The target is Mini-ribonuclease 3 from Ferroacidibacillus organovorans.

Target sequence: MMSEQEAFAVAPLALAYLGDAVWELAVRESLIAKGERQPNQLHQQALGYVKAVNQADRIRRMSERLTEREMSIFKRGRNAKSHSMPKSARMADYRHSTGLEALLGYLYLTGDQARMEELLRMLLAEPE

Starting binder sequence: MTREERLQALFDEKVRNFVAAVPGLTPDDPDVREFAQYMAEAADDGINDRRLMIHHFKRYLRR

Computed backbone of the complex, before any changes:
């Protein structure tokens, strides 16, 4: 496990690279726990979670629940040192999804499993 | 080299890399160009890893 200071220093796109795997693992685990057992269906259902628009919608709904440190990490992943505003909704969704993944990568590296599970529970919850 | 010239060179590099990595794309593709611009800006002042950026480009393509 990395210290918080070491993990915070990791490049945002590298954090997001790790977080992409963390997110996909959590999605697949959730689908299996809900009863889906067929590989084609697992793959198809997982695609509906890993697309940038779905990740972006989920993080937007719960962003107020992030701590100040978590919000900082999310923003670093979303912006990736670019100061340009996104020119399309697609790019905006991609950048938000990347911010979410950077946050998950950070929590994984620091070993904060309790917080990561708490966030994943909120992110994977379906809106009513 | 000016910042503009550096960003143009990075942009051209990203376009080439992304087109080469995903069959069926051309340099004129709006998705290629938008993402290459974003990654050129990111690379100018940060990480510039070809494999990592191709990973993220493929994520961007999955709508």
């Amino acid at each position: 496990m990395m210290s918080e200071q070491e993990a915070f220093a990791v490049a945002p796109l590298a954090l997001a690279y790790l977080g992409d795997a963390v997110w996909e693992l959590a999605v697949r685990e959730s689908l299996i726990a809900k009863g889906e057992r067929q590989p084609n269906q697992l793959h198809q259902q997982a695609l509906g979670y890993v697309k940038a628009v779905n990740q972006a919608d989920r993080i937007r709904r719960m962003s107020e629940r992030l701590t100040e440190r978590e919000m900082s990490i999310f923003k670093r992943g979303r912006n990736a040192k670019s100061h340009s505003m996104p020119k399309s909704a697609r790019m905006a969704d991609y950048r938000h999804s990347t911010g979410l993944e950077a946050l998950l990568g950070y929590l994984y590296l620091t070993g904060d499993q309790a917080r990561m599970e708490e966030l994943l529970r909120m992110l994977l919850a379906e809106p009513e | 080299m000016t910042r503009e010239e550096r960003l143009q060179a990075l942009f051209d590099e990203k376009v080439r890399n992304f087109v080469a990595a995903v069959p069926g794309l051309t340099p004129d593709d709006p998705d290629v160009r938008e993402f290459a611009q974003y990654m050129a800006e990111a690379a100018d002042d940060g990480i510039n890893d070809r494999r990592l950026m191709i990973h993220h480009f493929k994520r961007y393509l999955r709508r």

Every structure and every effect on binding described here comes from computation, not experiment.

## Lysine at 34

Problem: Is the binder's p.Glu34Lys variant expected to bind less well than its parent, the best design so far?

Solution: Yes, weaker binding is predicted. Glu34, in the binder's second helix, hydrogen-bonds to the side chain and backbone of target Ser88. Lysine keeps a contact with target Met91 but loses both bonds, probably because it cannot accept hydrogen bonds as a carboxylate does. Glu34 stays.

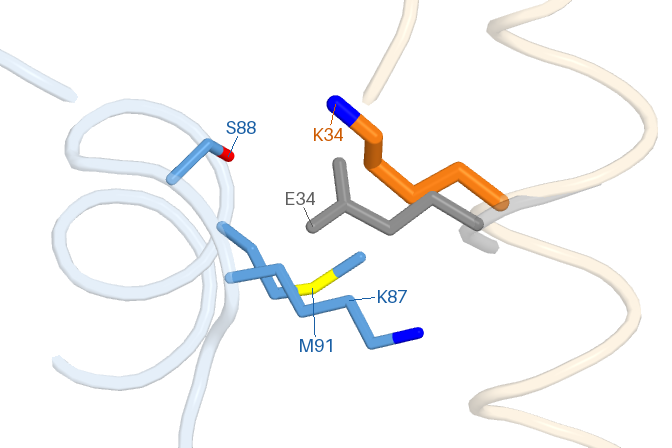
Swap p.Glu34Lys near target Lys87, Ser88 and Met91, with the old side chain gray, the new one orange and target residues blue. The close-ups each come from a single predicted structure, whose polar contacts are dashed; the text goes by what most predictions agree on, which may be fewer bonds.

## Alanine at 38

Problem: If the p.Tyr38Ala variant were made, would it lose its grip on the target?

Solution: Yes, its predicted grip loosens greatly. Tyr38, one turn further along, lies against target Ser82, Met91, Tyr94 and Arg95 and hydrogen-bonds to the backbone of target Arg78. Alanine only grazes target Lys81, and its methyl group presumably leaves the ring's space empty. The swap is dropped.

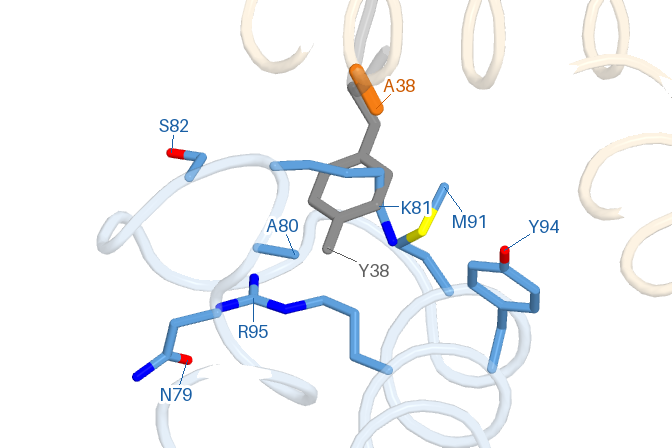
Swap p.Tyr38Ala, with target Ser82, Met91, Tyr94 and Arg95.

## Serine at 56

Problem: Is the p.His56Ser variant predicted to bind more tightly than the parent?

Solution: No; predicted binding is weaker. His56, in the binder's third helix, rests against target Leu13 and Ala16 and hydrogen-bonds to target Tyr94 and the Leu13 backbone. Serine, left with only a faint touch on Tyr94, seems too short to bridge these sites. His56 remains.

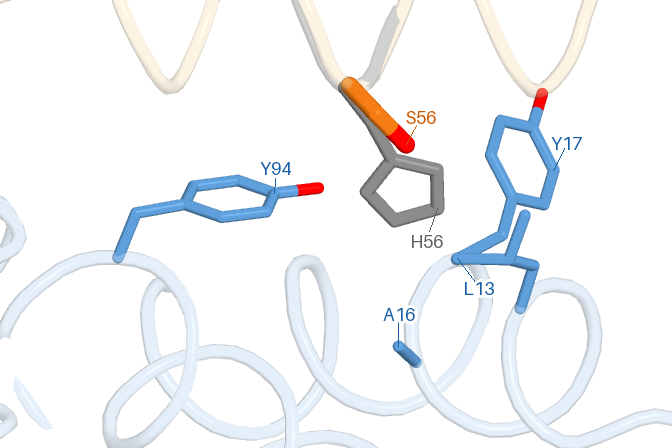
Swap p.His56Ser, with target Leu13, Ala16 and Tyr94.

## Isoleucine at 39

Problem: Is p.Met39Ile likely to make the binder stickier toward the target?

Solution: No, predicted binding is about the same. Met39, in the second helix, leans on target Leu13, which the shorter, branched isoleucine hardly reaches. Gains and losses elsewhere may cancel: binder Glu41 gains a hydrogen bond to the target His83 backbone, for example, while binder Tyr38 loses its bond to target Arg78. The parent keeps methionine.

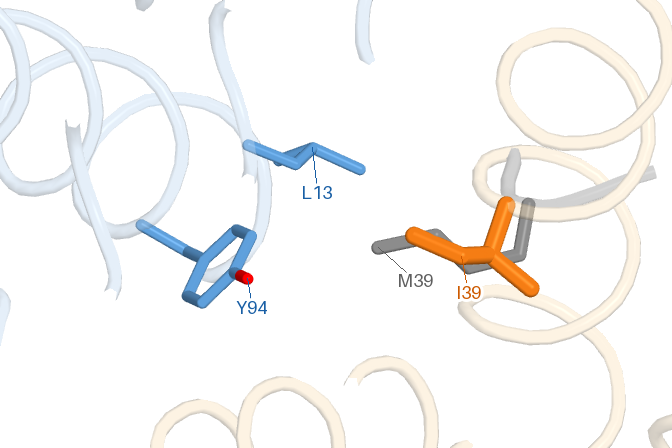
Swap p.Met39Ile, with target Leu13 and Tyr94.

## Tryptophan at 35

Problem: Is the p.Phe35Trp variant expected to be a stronger binder?

Solution: No, it is expected to be weaker. Either ring meets target Met91 and Tyr94 from the second helix. With tryptophan, binder Glu34 and Glu41 gain contacts, but binder Tyr38 parts from target Tyr94 and binder Arg59 loses its hydrogen bond to target Ser97. The larger ring may displace its neighbors. Phe35 is retained.

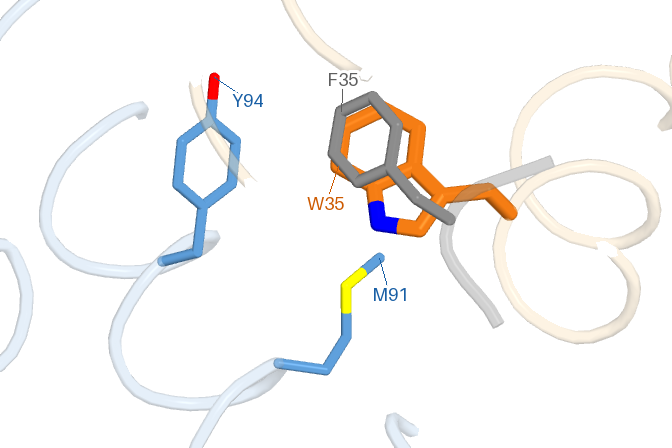
Swap p.Phe35Trp, with target Met91 and Tyr94.

## Isoleucine at 56

Problem: Is the p.His56Ile variant expected to bind less well than the parent?

Solution: Yes, much weaker binding is predicted. The modelled complex has no reliable arrangement, so isoleucine's contacts are unknown. Its side chain cannot make histidine's hydrogen bonds to target Leu13 and Tyr94. Together with the serine result, this suggests that the site needs both reach and polarity. The swap is discarded.

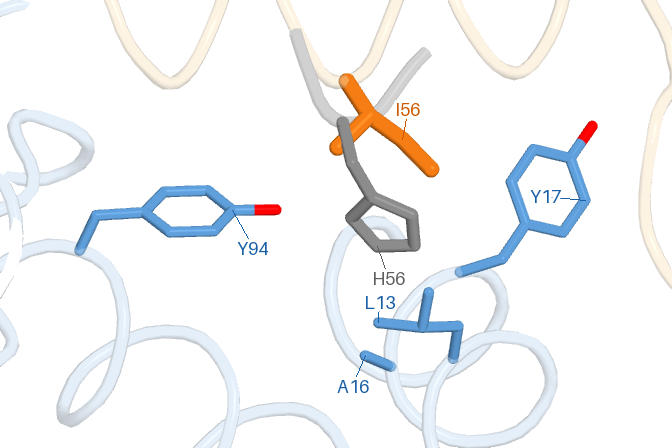
Swap p.His56Ile, with target Leu13, Ala16, Tyr17 and Tyr94.

## Histidine at 38

Problem: Would a p.Tyr38His variant lose its grip on the target?

Solution: No, its predicted grip tightens. Histidine still lies against target Met91 and Arg95 but gives up tyrosine's contacts with target Arg78, Ser82 and Tyr94. Elsewhere, binder Asp45 now meets target Lys81, and binder His56 loses its hydrogen bond to target Tyr94. These contacts do not explain the gain, though a smaller polar ring may simply fit better. This variant becomes the parent.

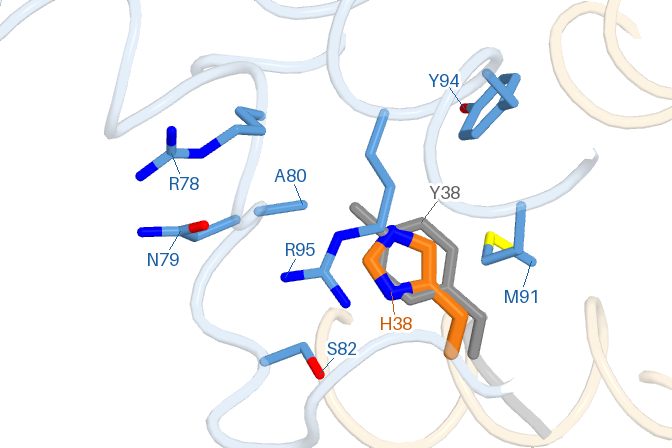
Swap p.Tyr38His, with target Arg78, Ser82, Met91, Tyr94 and Arg95.

## Tyrosine at 45

Problem: Does the p.Asp45Tyr variant bind more tightly than the new parent in the prediction?

Solution: No; predicted binding is far weaker. Tyrosine, like aspartate, touches target Lys81 from the end of the second helix. However, binder Ala42, Ile47 and Arg62 lose contacts with target Ala80, Leu13 and Val50, respectively. The bulky ring may shift the binder, and it also removes a negative charge beside the lysine. Asp45 stays.

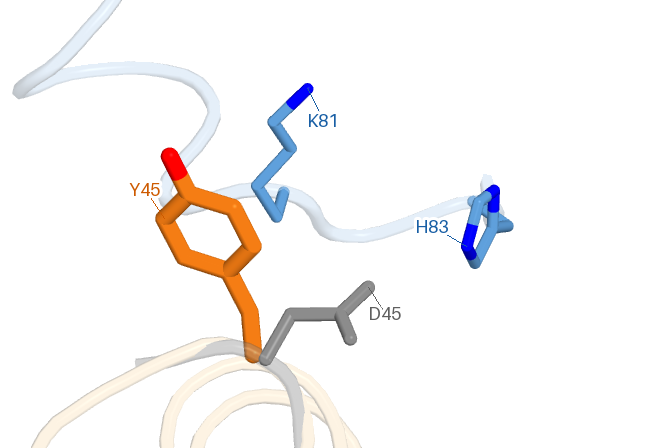
Swap p.Asp45Tyr, with target Lys81 and His83.

## Phenylalanine at 38

Problem: Is p.His38Phe likely to make the binder stickier?

Solution: No, it is predicted to be less sticky. Phenylalanine keeps histidine's contacts with target Met91 and Arg95 and adds target Asn79, Ala80, Ser82 and Tyr94, while binder Ile47 slips off target Leu13. Wider contact is thus no guarantee of improvement. Across the residues tried, this partly polar site appears to prefer a compact, polar ring. His38 is kept.

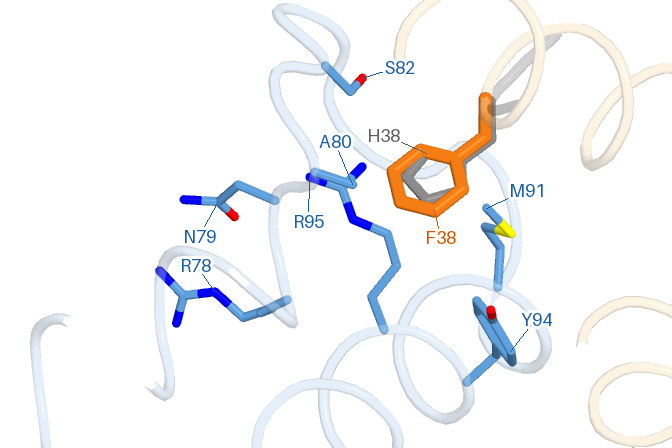
Swap p.His38Phe, with target Asn79, Ala80, Ser82, Met91, Tyr94 and Arg95.

## Glutamine at 61

Problem: Is the p.Leu61Gln variant predicted to be a stronger binder?

Solution: No, it is predicted to bind about as well. Leu61, at the end of the third helix, hydrogen-bonds to target Arg90 through its own backbone, so its side chain probably matters little. Glutamine only brushes Arg90, but new contacts from binder Glu34 to target Lys87 and from binder Glu41 to the target Ser84 backbone may compensate. The parent is unchanged.

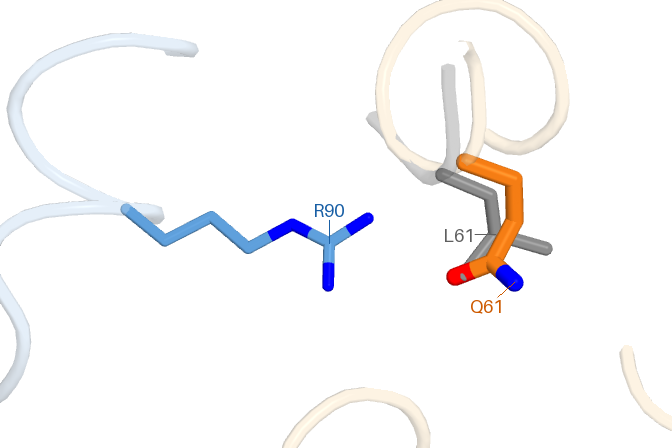
Swap p.Leu61Gln, with target Arg90.

## Asparagine at 41

Problem: Is the p.Glu41Asn variant expected to bind less well than the parent?

Solution: Yes, weaker binding is expected. Glu41 reaches from the second helix to hydrogen-bond with Ser82 and Ser84 in a target loop. Asparagine, shorter and uncharged, scarcely touches either. A new salt bridge between binder Arg62 and target Asp20 apparently fails to make up the loss. Glu41 remains.

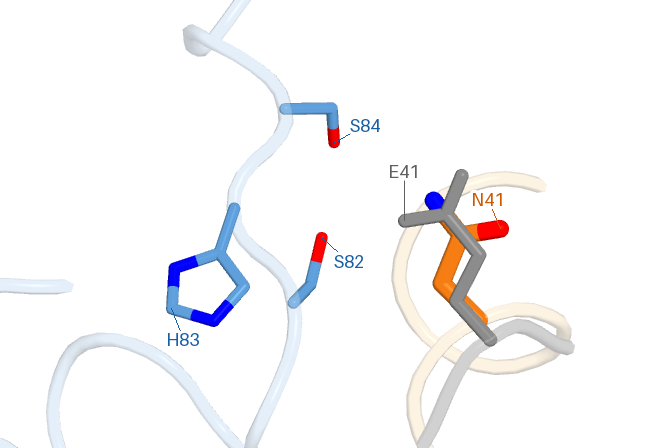
Swap p.Glu41Asn, with target Ser82, His83 and Ser84.

## Phenylalanine at 52

Problem: If the p.Leu52Phe variant were made, would its grip loosen?

Solution: Yes, its predicted grip loosens greatly. Both residues sit in the third helix against target Leu13, Ala14 and Tyr17. With phenylalanine, however, binder His56 loses its contacts with target Leu13 and Ala16, including the bond to the Leu13 backbone, though it regains a bond to target Tyr94. The ring may wedge the histidine away from that helix. Leu52 is retained.

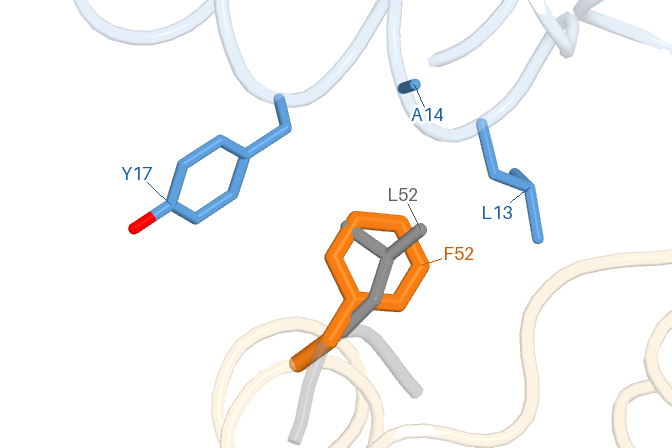
Swap p.Leu52Phe, with target Leu13, Ala14 and Tyr17.

## Phenylalanine at 60

Problem: Is the p.Tyr60Phe variant predicted to bind more tightly than the parent?

Solution: Yes, the prediction is tighter binding. Either ring, late in the third helix, nestles against target Arg90, Met91 and Tyr94, and the binder's backbone here still hydrogen-bonds to Arg90. Removing the hydroxyl may spare the cost of burying an unpaired polar group. Binder His38 also gains contact and a hydrogen bond with target Ser82, and binder Glu34 meets target Lys87. This variant becomes the parent, carrying His38 forward.

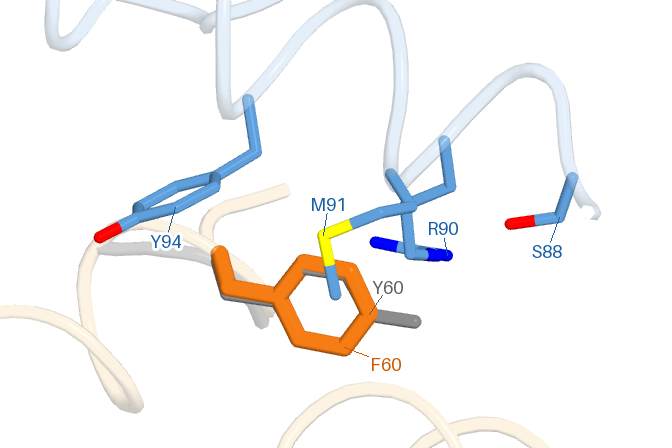
Swap p.Tyr60Phe, with target Arg90, Met91 and Tyr94.

## Tyrosine at 45, with Phe60

Problem: Is p.Asp45Tyr likely to make this parent stickier?

Solution: No, it is predicted to be less sticky. Here the backbone of binder Asp45 hydrogen-bonds to target Lys81. Tyrosine trades that bond for contact with target Lys81 and His83, while binder Glu41 loses its bond to the His83 backbone. Binder Ile47 again leaves target Leu13, suggesting that the ring disturbs the fit in both parents. The swap is dropped.

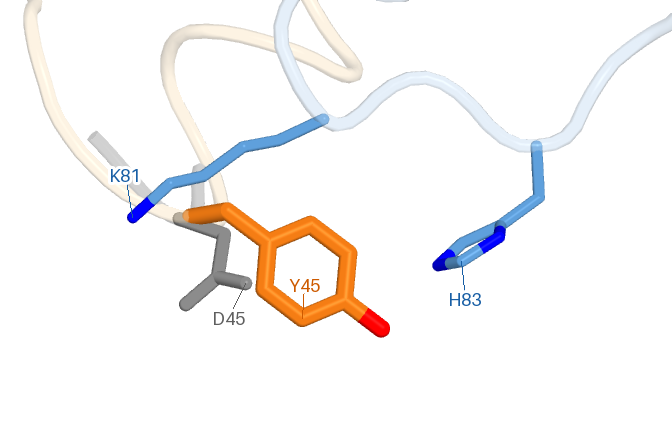
Swap p.Asp45Tyr in the Phe60 parent, with target Lys81 and His83.

## Arginine at 46

Problem: Is the p.Gly46Arg variant expected to be a stronger binder?

Solution: No, it is expected to be far weaker. Gly46, in the loop between the binder's second and third helices, only skims target Lys81. The variant cannot be placed on the target with confidence, so the cause is uncertain. The turn may need glycine's flexibility, or arginine may bring unwelcome bulk and positive charge near the lysine. Gly46 stays.

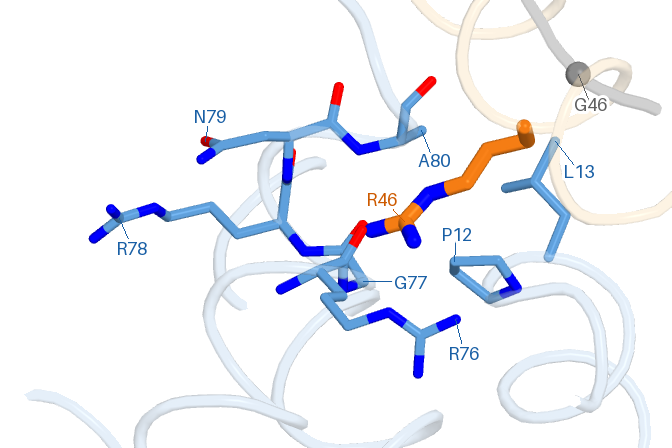
Swap p.Gly46Arg laid onto the parent's pose, with target Leu13, Arg76, Arg78 and Ala80.

## Lysine at 47

Problem: Is the p.Ile47Lys variant expected to bind less well than the parent?

Solution: Yes, weaker binding is predicted. Ile47, in the same loop, covers target Ala11 and Leu13. Lysine finds no lasting contact, probably because its charged tip prefers water to this nonpolar patch. Binder Glu34 also parts from target Lys87, and binder Phe35 from target Met91. Ile47 is kept.

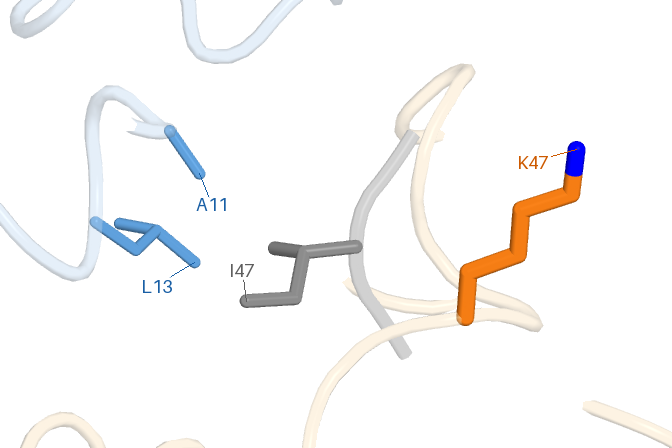
Swap p.Ile47Lys, with target Ala11 and Leu13.

## What the predictions favor

The best design carries p.Tyr38His and p.Tyr60Phe. It is predicted to bind far better than the starting binder, with a confidently modelled interface.

Final binder sequence: MTREERLQALFDEKVRNFVAAVPGLTPDDPDVREFAQHMAEAADDGINDRRLMIHHFKRFLRR

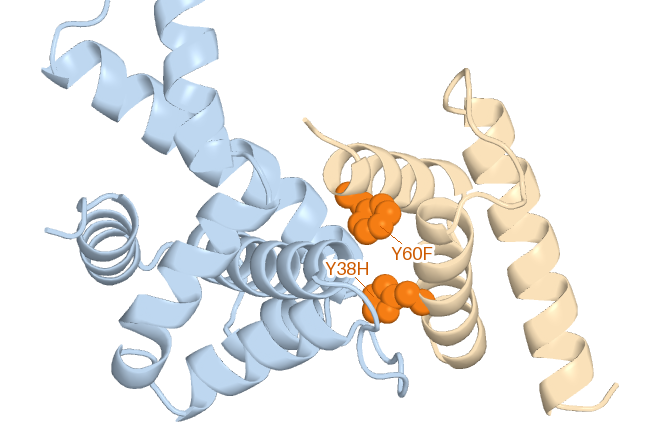
The final complex, with the target pale blue, the binder pale orange and the side chains that differ from the start as orange spheres.

Around target Met91 and Tyr94, the predictions favor rings of the appropriate size: phenylalanine at binder positions 35 and 60, and histidine at 38, which also bonds to target Ser82. Around target Leu13, they favor aliphatic Ile47 and Leu52 on the binder, with His56 bonding to the target's backbone.

Along the target loop from Lys81 to Ser88, they favor the binder's acidic Glu34, Glu41 and Asp45. Binder Arg59 forms salt bridges with target Asp20 and Glu101, and binder Asp31 with target Arg90, though neither binder position was varied.

Binder positions 39 and 61 tolerate the swaps tried. The predictions argue against larger rings at 35 and 38, added bulk at 45 and 52, positive charge at 34, 46 and 47, much shorter side chains at 38, 41 and 56, and isoleucine at 56.